The target is an adenylate cyclase from Alphaproteobacteria, possibly just one domain of it.

Target sequence: MGAIKMKRGDFVASRFHHERAIELAPNDAYTVGRCAAFYLFAGEPLRALELLDRAETLDPFLPVWITEERVAALYALDRFEDMFEVAHKLPFQTRRTYLYRIAARMARGETPRGAELVAQALALDPSLSAEYLIGQELFKDKGILGALVERTRAAGLPASRDAASCAA

Starting binder: SREAQEARLAEMEQIYRDRLAEVSASAGTRSPEEVERMEAALRRFYERYAGEIQDAIASGNPDVLVANVEEAIDALLERLQ

Predicted starting complex, target first:
């Protein structure tokens, strides 16, 4: 329910549902991850990190998709070195962690490193494109999403799935 | 791709089995309590992260990538010794 409200842009209703869910199941990894994502997308990345810190105290084996919220929160705070450290310690990488790593390199002006990460990501998934971000990264502040798309595109990531197919 | 994810799952399983065997064989240099703790942590690591990859495969999510598994396991074991 909360995630559907967030996709529709109703962050007030989404906040109510997520905050109630964490109140009822504060130590559930899935609930923690949904609530951390909510705070991140609502523009409260520090609250997302606080929630994730508590969850890690309770369970050191958080799923990667939950730790992705820490990666995104650190990116939103411009804490790029901390973000790289978190991402590099993950037991596996995902589309999402690659895209945030690429964007962070580009934010730092490290274009060769960003381009190298694009090449790596496309070798692993030739269909990857900036379109992936648009449907998944539900930031209330669309400037954050816009910068993510712009930075990954500047590193050489295809704009769309069709462009990715041609580039391959 | 599904095939790539299945290969990554198999790789994770092989690394897990190798490290578990190494920990089990270390009983002469580690206490029984230390070995048990390390074995339990390895099992939890594998169950969590192999399970996540399995769920991704079942749901048709082709983009769970397996990287740094060996390094992540070695760092875990280092913290527990």
């Amino acid at each position: 329910m909360g995630a559907i409200k967030m996709k529709r842009g109703d962050f007030v209703a989404s906040r109510f549902h997520h905050e109630r869910a964490i109140e009822l199941a504060p130590n559930d990894a899935y609930t923690v991850g949904r609530c951390a994502a909510f705070y991140l997308f609502a523009g409260e990345p520090l609250r997302a990190l606080e929630l994730l810190d508590r969850a890690e105290t309770l369970d050191p084996f958080l799923p990667v998709w939950i730790t992705e919220e820490r990666v995104a929160a650190l990116y939103a705070l411009d804490r790029f070195e901390d973000m790289f450290e978190v991402a590099h310690k993950l037991p596996f990488q995902t589309r999402r962690t690659y895209l945030y790593r690429i964007a962070a390199r580009m934010a730092r002006g490290e274009t060769p490193r960003g381009a190298e990460l694009v090449a790596q990501a496309l070798a692993l998934d030739p269909s990857l494109s900036a379109e992936y971000l648009i449907g998944q990264e539900l930031f209330k502040d669309k400037g954050i999403l816009g910068a993510l798309v712009e930075r990954t595109r500047a590193a050489g990531l295809p704009a769309s799935r069709d462009a990715a197919s041609c580039a391959a | 791709s599904r095939e790539a994810q299945e290969a990554r799952l198999a790789e994770m399983e092989q690394i897990y089995r190798d490290r578990l065997a190494e920990v089990s064989a270390s009983a002469g240099t580690r206490s029984p309590e230390e070995v048990e703790r390390m074995e339990a942590a390895l099992r939890r690591f594998y169950e969590r992260y192999a399970g996540e990859i399995q769920d991704a495969i079942a749901s048709g999510n082709p983009d769970v990538l397996v990287a740094n598994v060996e390094e992540a396991i070695d760092a875990l074991l280092e913290r527990l010794q």

All structures and binding effects described here are computed predictions, not measurements.

Q: What does E6L/V64I do to the starting binder?

A: Predicted binding is improved. L6, in the first helix, has no stable target contact, and loop residue I64 rests against target F92 as valine did. Nearby, binder V66 gains contacts with target Q93 and Y98, and binder N68 forms a backbone hydrogen bond with target P91. The larger isoleucine may settle this segment. Both mutations are kept in the parent, the best design so far, against which each new candidate is judged.

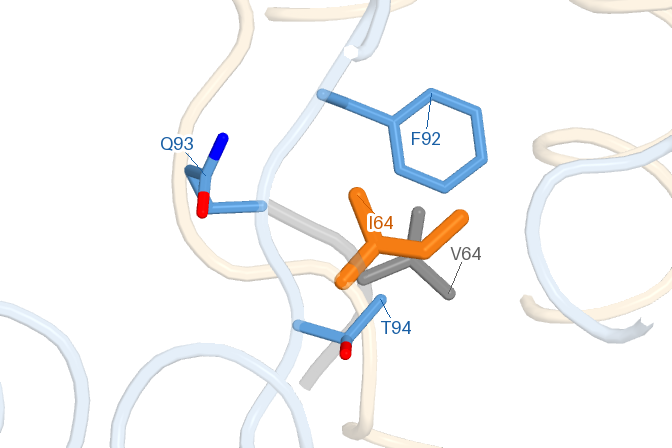
V64I beside target F92, Q93 and T94, with the old side chain gray, the new one orange and target residues blue. In every panel, a dashed line is a polar contact in that particular model; the text counts only contacts that most of the models share.

Q: How does R8Q/E34L, in the first two helices, compare?

A: It is expected to be a much weaker binder, with no reliable bound structure. In the parent, R8 only grazes target L124 and E34 makes no lasting contact, so the interface does not explain the loss. The parent stays.

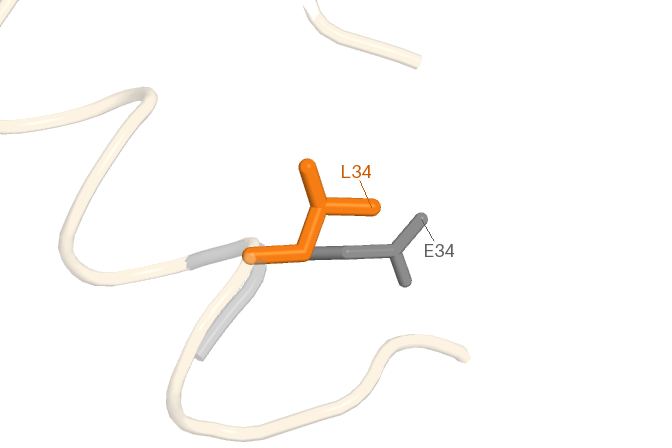
E34L overlaid on the parent's pose, with no target residue near enough to draw.

Q: What about E52Q in the second helix, with V66S in the short strand?

A: Predicted binding is essentially unchanged, and neither mutation is kept. E52 hydrogen-bonds to the backbone of target V64 and W65, while glutamine holds only the V64 bond. S66 preserves the backbone pairing with target Q93 but gives up valine's contacts with target Y98 and L124, which therefore seem dispensable.

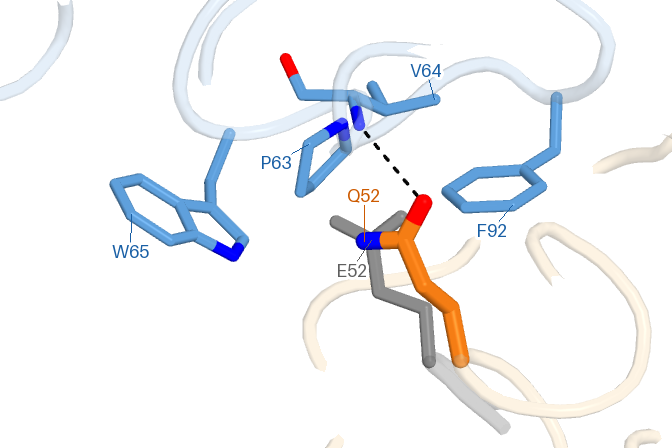
E52Q with target P63, V64, W65 and F92.

Q: Does F45K/E52L, within the second helix, help or hurt?

A: It is expected to hurt badly, and no convincing complex emerges. Lysine puts a charge where F45 lay against nonpolar target F61 and P91, and a leucine side chain cannot make E52's hydrogen bonds. Either could be responsible, and both are discarded.

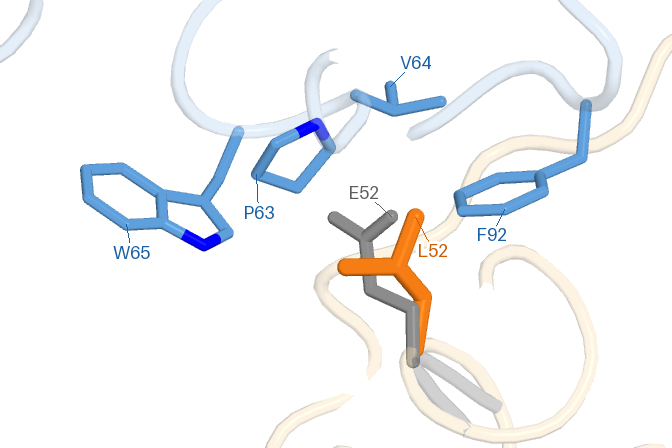
E52L overlaid on the parent's pose, with target P63, V64, W65 and F92.

Q: How does M12F in the first helix fare alongside A67L in the strand?

A: This candidate is predicted to bind more tightly and becomes the parent. Position 12 has no steady target contact, and L67, like alanine, only brushes target P91 and F92. However, binder P62 and D63 gain backbone hydrogen bonds to target R95, although D63 also approaches the like-charged target E68. The larger nonpolar residues may act indirectly by positioning this loop.

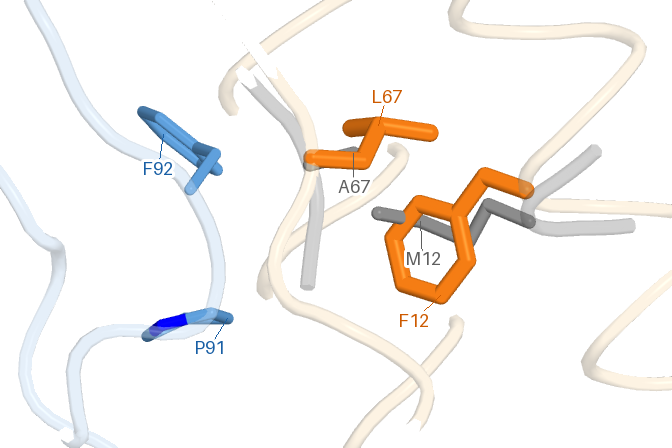
A67L and M12F, shown with target P91 and F92.

Q: What follows from D63S/L65D, where the loop meets the strand?

A: Predicted binding is reduced, so the parent stands. Serine loses D63's salt bridge to target R95 and its hydrogen bond to target Y132. D65 keeps the backbone pairing with target Q93 and hydrogen-bonds to target Y98, but loses leucine's contacts with target T94 and R95. The new bond apparently cannot cover these losses.

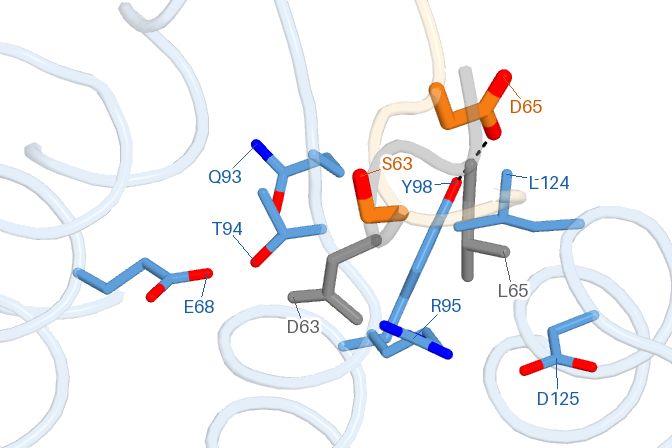
L65D and D63S among target E68, Q93, T94, R95, Y98, L124 and D125.

Q: What happens with the helix mutations R8W/E52I?

A: The candidate is predicted to bind far more weakly, has no dependable pose and is dropped. R8 was at the fringe of the interface, whereas isoleucine, like leucine earlier, removes E52's hydrogen bonds to the target backbone. That is the likelier cause, though the bulky W8 may contribute.

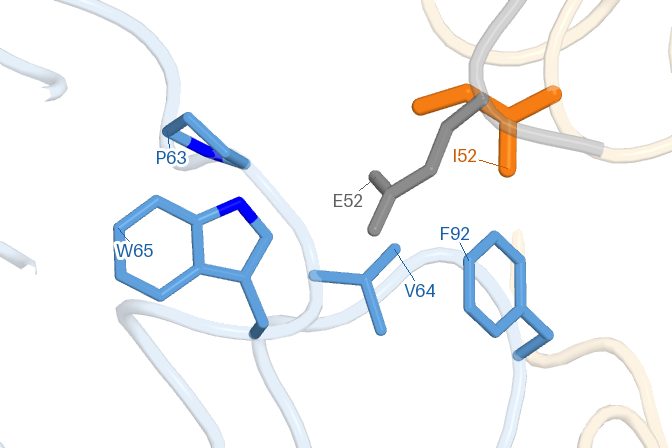
E52I with target P63, V64, W65 and F92.

Q: How does the loop and strand pair D63Q/L65Y perform?

A: It is expected to be a weaker binder and is not kept. Y65 hydrogen-bonds to target D125 but loses contact with target Y98. Neutral Q63 still touches target R95, without aspartate's salt bridge or hydrogen bonds. Binder E52 also loses its bond to target W65, suggesting that the disturbance reaches the second helix.

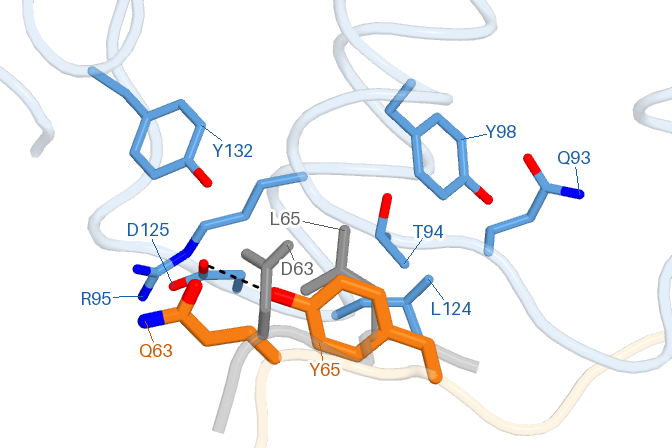
L65Y and D63Q among target Q93, T94, R95, Y98, L124, D125 and Y132.

Q: What does R8Q do when paired with A56Q in the second helix?

A: The pair is expected to help, and both mutations enter the parent. Q8 has no stable target contact, Q56 just reaches target F92, and binder D63 shifts its packing from target R95 to T94. These small changes do not clearly explain the gain. Since R8Q is tolerated here, E34L becomes the likelier cause of the earlier loss.

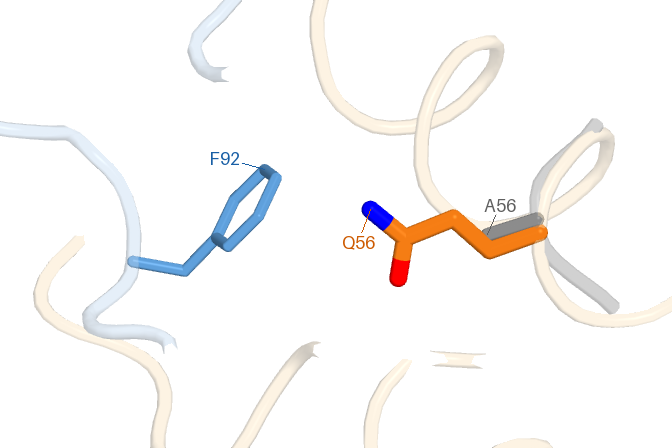
A56Q next to target F92.

Q: What is the effect of F45M in the second helix and D63T in the loop?

A: Predicted binding is reduced, and the parent is retained. Flexible, nonpolar M45 still meets target F61 and P91. T63 keeps its backbone pairing with target R95 but loses the other bond to it and the one to target Y132. Binder Y49 also loses packing against target L62 and P63. Either mutation could have loosened the fit.

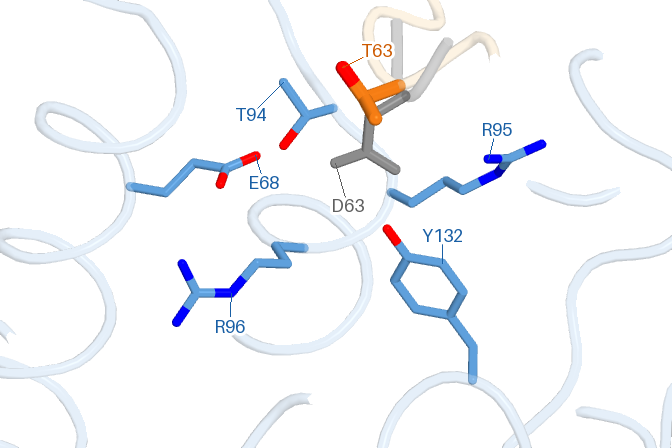
D63T with target E68, T94, R95, R96 and Y132.

Q: What comes of R48T/L76I, in the second and third helices?

A: Predicted binding stays about level, and the parent remains. Both new residues still touch target F61, but the short threonine loses R48's salt bridge to target D59 and its hydrogen bond to the F61 backbone. These seem to matter little, perhaps because binder R44 also pairs with D59.

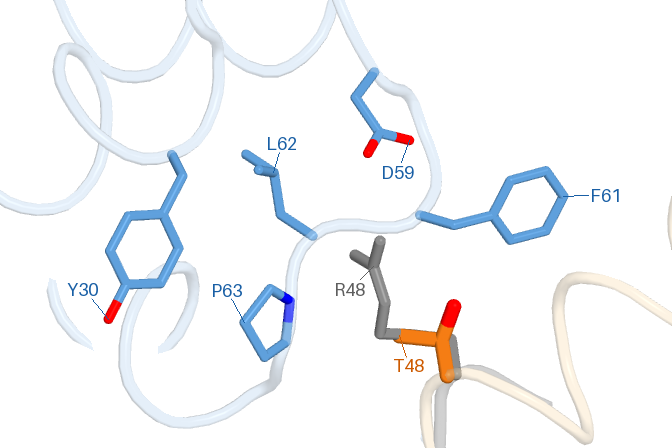
R48T with target Y30, D59, F61, L62 and P63.

Q: And Y49P/L76S, in the same two helices?

A: Predicted binding is sharply reduced, leaving no credible pose, and the candidate is dropped. Y49 spans target F61 through V64, reaches P91 and hydrogen-bonds to the L62 backbone. Proline cannot fill that space and tends to break helices, while the small, polar serine probably forfeits L76's nonpolar contact with target F61.

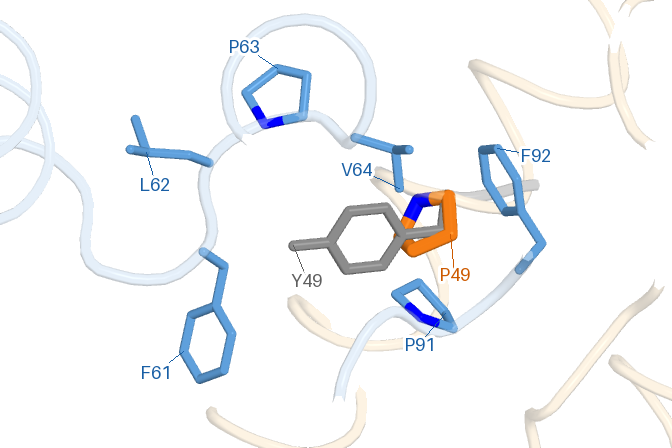
Y49P with target F61, L62, P63, V64, P91 and F92.

Q: How does D63Q fare with V69Y in the third helix?

A: This candidate is expected to be a far weaker binder and is set aside. Q63 retains bonds to target R95 and Y132, though it loses another to R95 and the contact with target T94. Y69 meets target P91 much as valine did. The contacts hardly account for so large a drop, but tyrosine's bulk may strain the binder.

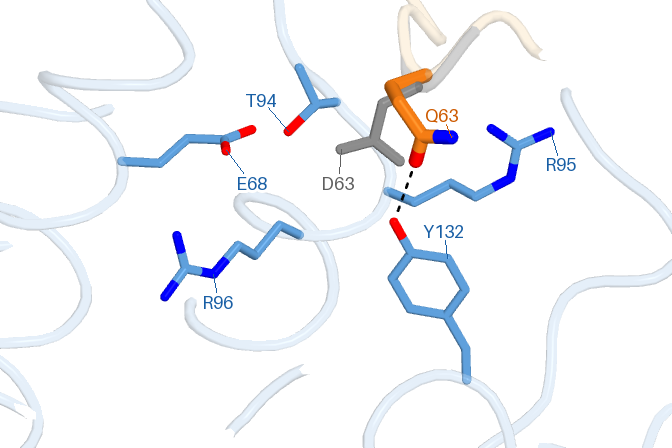
D63Q with target E68, T94, R95, R96 and Y132.

Q: What does R44Y/I53A do along the second helix?

A: It is predicted to bind more weakly, so neither mutation is kept. Y44 still touches target F61 but cannot form arginine's salt bridge with target D59, and A53 offers target F92 less nonpolar surface. Binder N68 and V69 also lose hydrogen bonds to the backbone of target H88, L90 and P91, which may add to the cost.

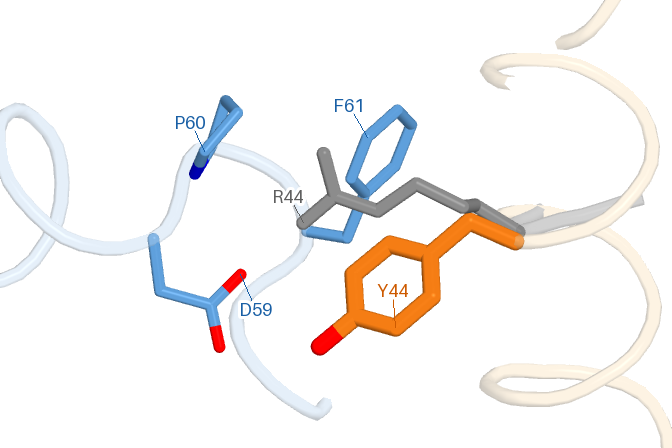
R44Y with target D59, P60 and F61.

Q: What about E52D/Q56K, one helical turn apart?

A: The pair is expected to hurt greatly, and the parent stays. D52 keeps the negative charge but touches only target F92, losing both hydrogen bonds to target V64 and W65. K56 loses a marginal contact with F92. Since glutamine was tolerated at 52, reach and hydrogen bonding probably matter more there than charge.

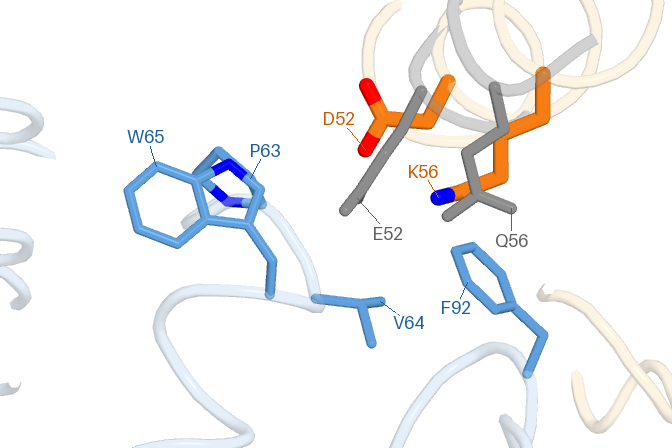
E52D and Q56K with target P63, V64, W65 and F92.

Q: How does Y49W in the second helix combine with I64T in the loop?

A: Predicted binding is greatly reduced, with no trustworthy complex, and both are discarded. Tryptophan is bulkier than Y49 and lacks its hydroxyl, so it may fit poorly around target L62. Threonine puts a polar group where I64 met target F92. Their effects cannot be separated.

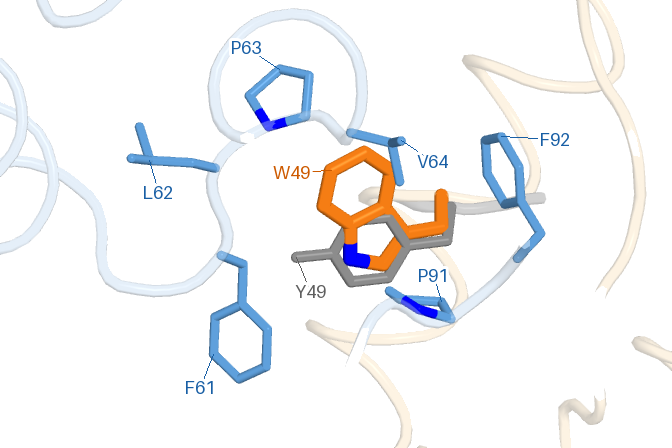
Y49W overlaid on the parent's pose, with target F61, L62, P63, V64, P91 and F92.

Q: What results from F45L in the second helix and N68Q just after the strand?

A: The candidate is predicted to bind much more weakly, lacks a reliable pose and is not kept. Leucine removes the aromatic ring lying against target F61 and P91. Glutamine's extra carbon may misplace the amide with which N68 hydrogen-bonds to the backbone of target H88 and L90.

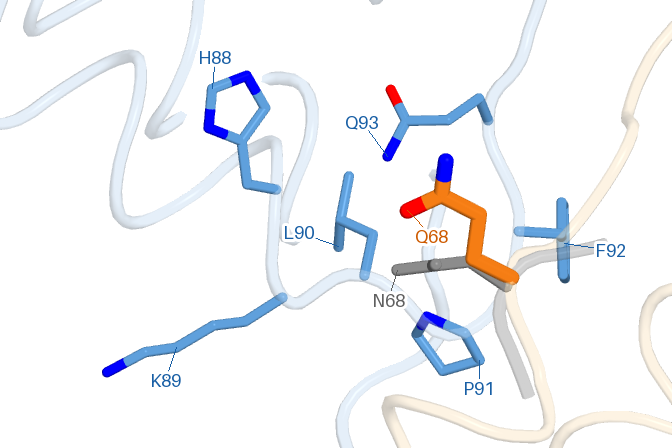
N68Q overlaid on the parent's pose, with target H88, K89, L90, P91, F92 and Q93.

The best design carries E6L/R8Q/M12F/A56Q/V64I/A67L. It has a confidently modelled interface and is predicted to bind far more tightly than the starting binder.

Final binder: SREAQLAQLAEFEQIYRDRLAEVSASAGTRSPEEVERMEAALRRFYERYAGEIQDQIASGNPDILVLNVEEAIDALLERLQ

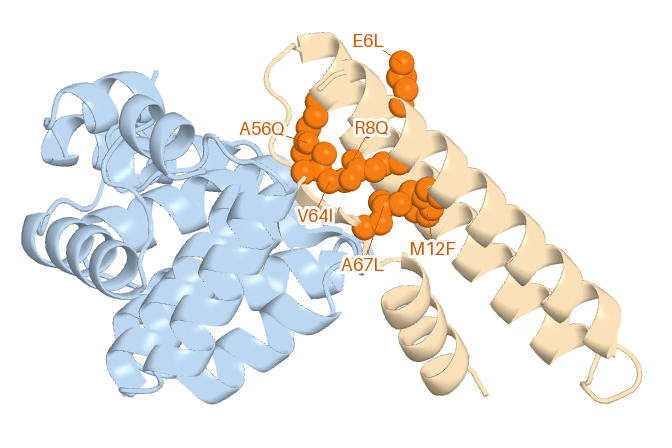
The final complex, with the target pale blue, the binder pale orange and side chains that differ from the start as orange spheres.

The predictions favor a binder that covers target F61, P91 and F92 with nonpolar side chains while hydrogen-bonding to the nearby backbone. Because mutations came in pairs, individual preferences are inferences. In the binder's second helix, they point to aromatic F45 and Y49, nonpolar I53, and a long polar residue at 52, either glutamate or glutamine. Positively charged R44 suits target D59, while R48 appears replaceable.

In the binder's loop and strand, the predictions favor aspartate at 63 near target R95 and Y132, nonpolar I64 and L65, backbone pairing with target Q93, and asparagine at 68. Compact V69 and leucine or isoleucine at 76 complete the nonpolar cover. Changes to avoid include nonpolar or shortened side chains at 52, proline or tryptophan at 49, and replacements of F45 or D63. Every predicted gain leaves the central side chains intact and comes from changes at or beyond the edge of the interface.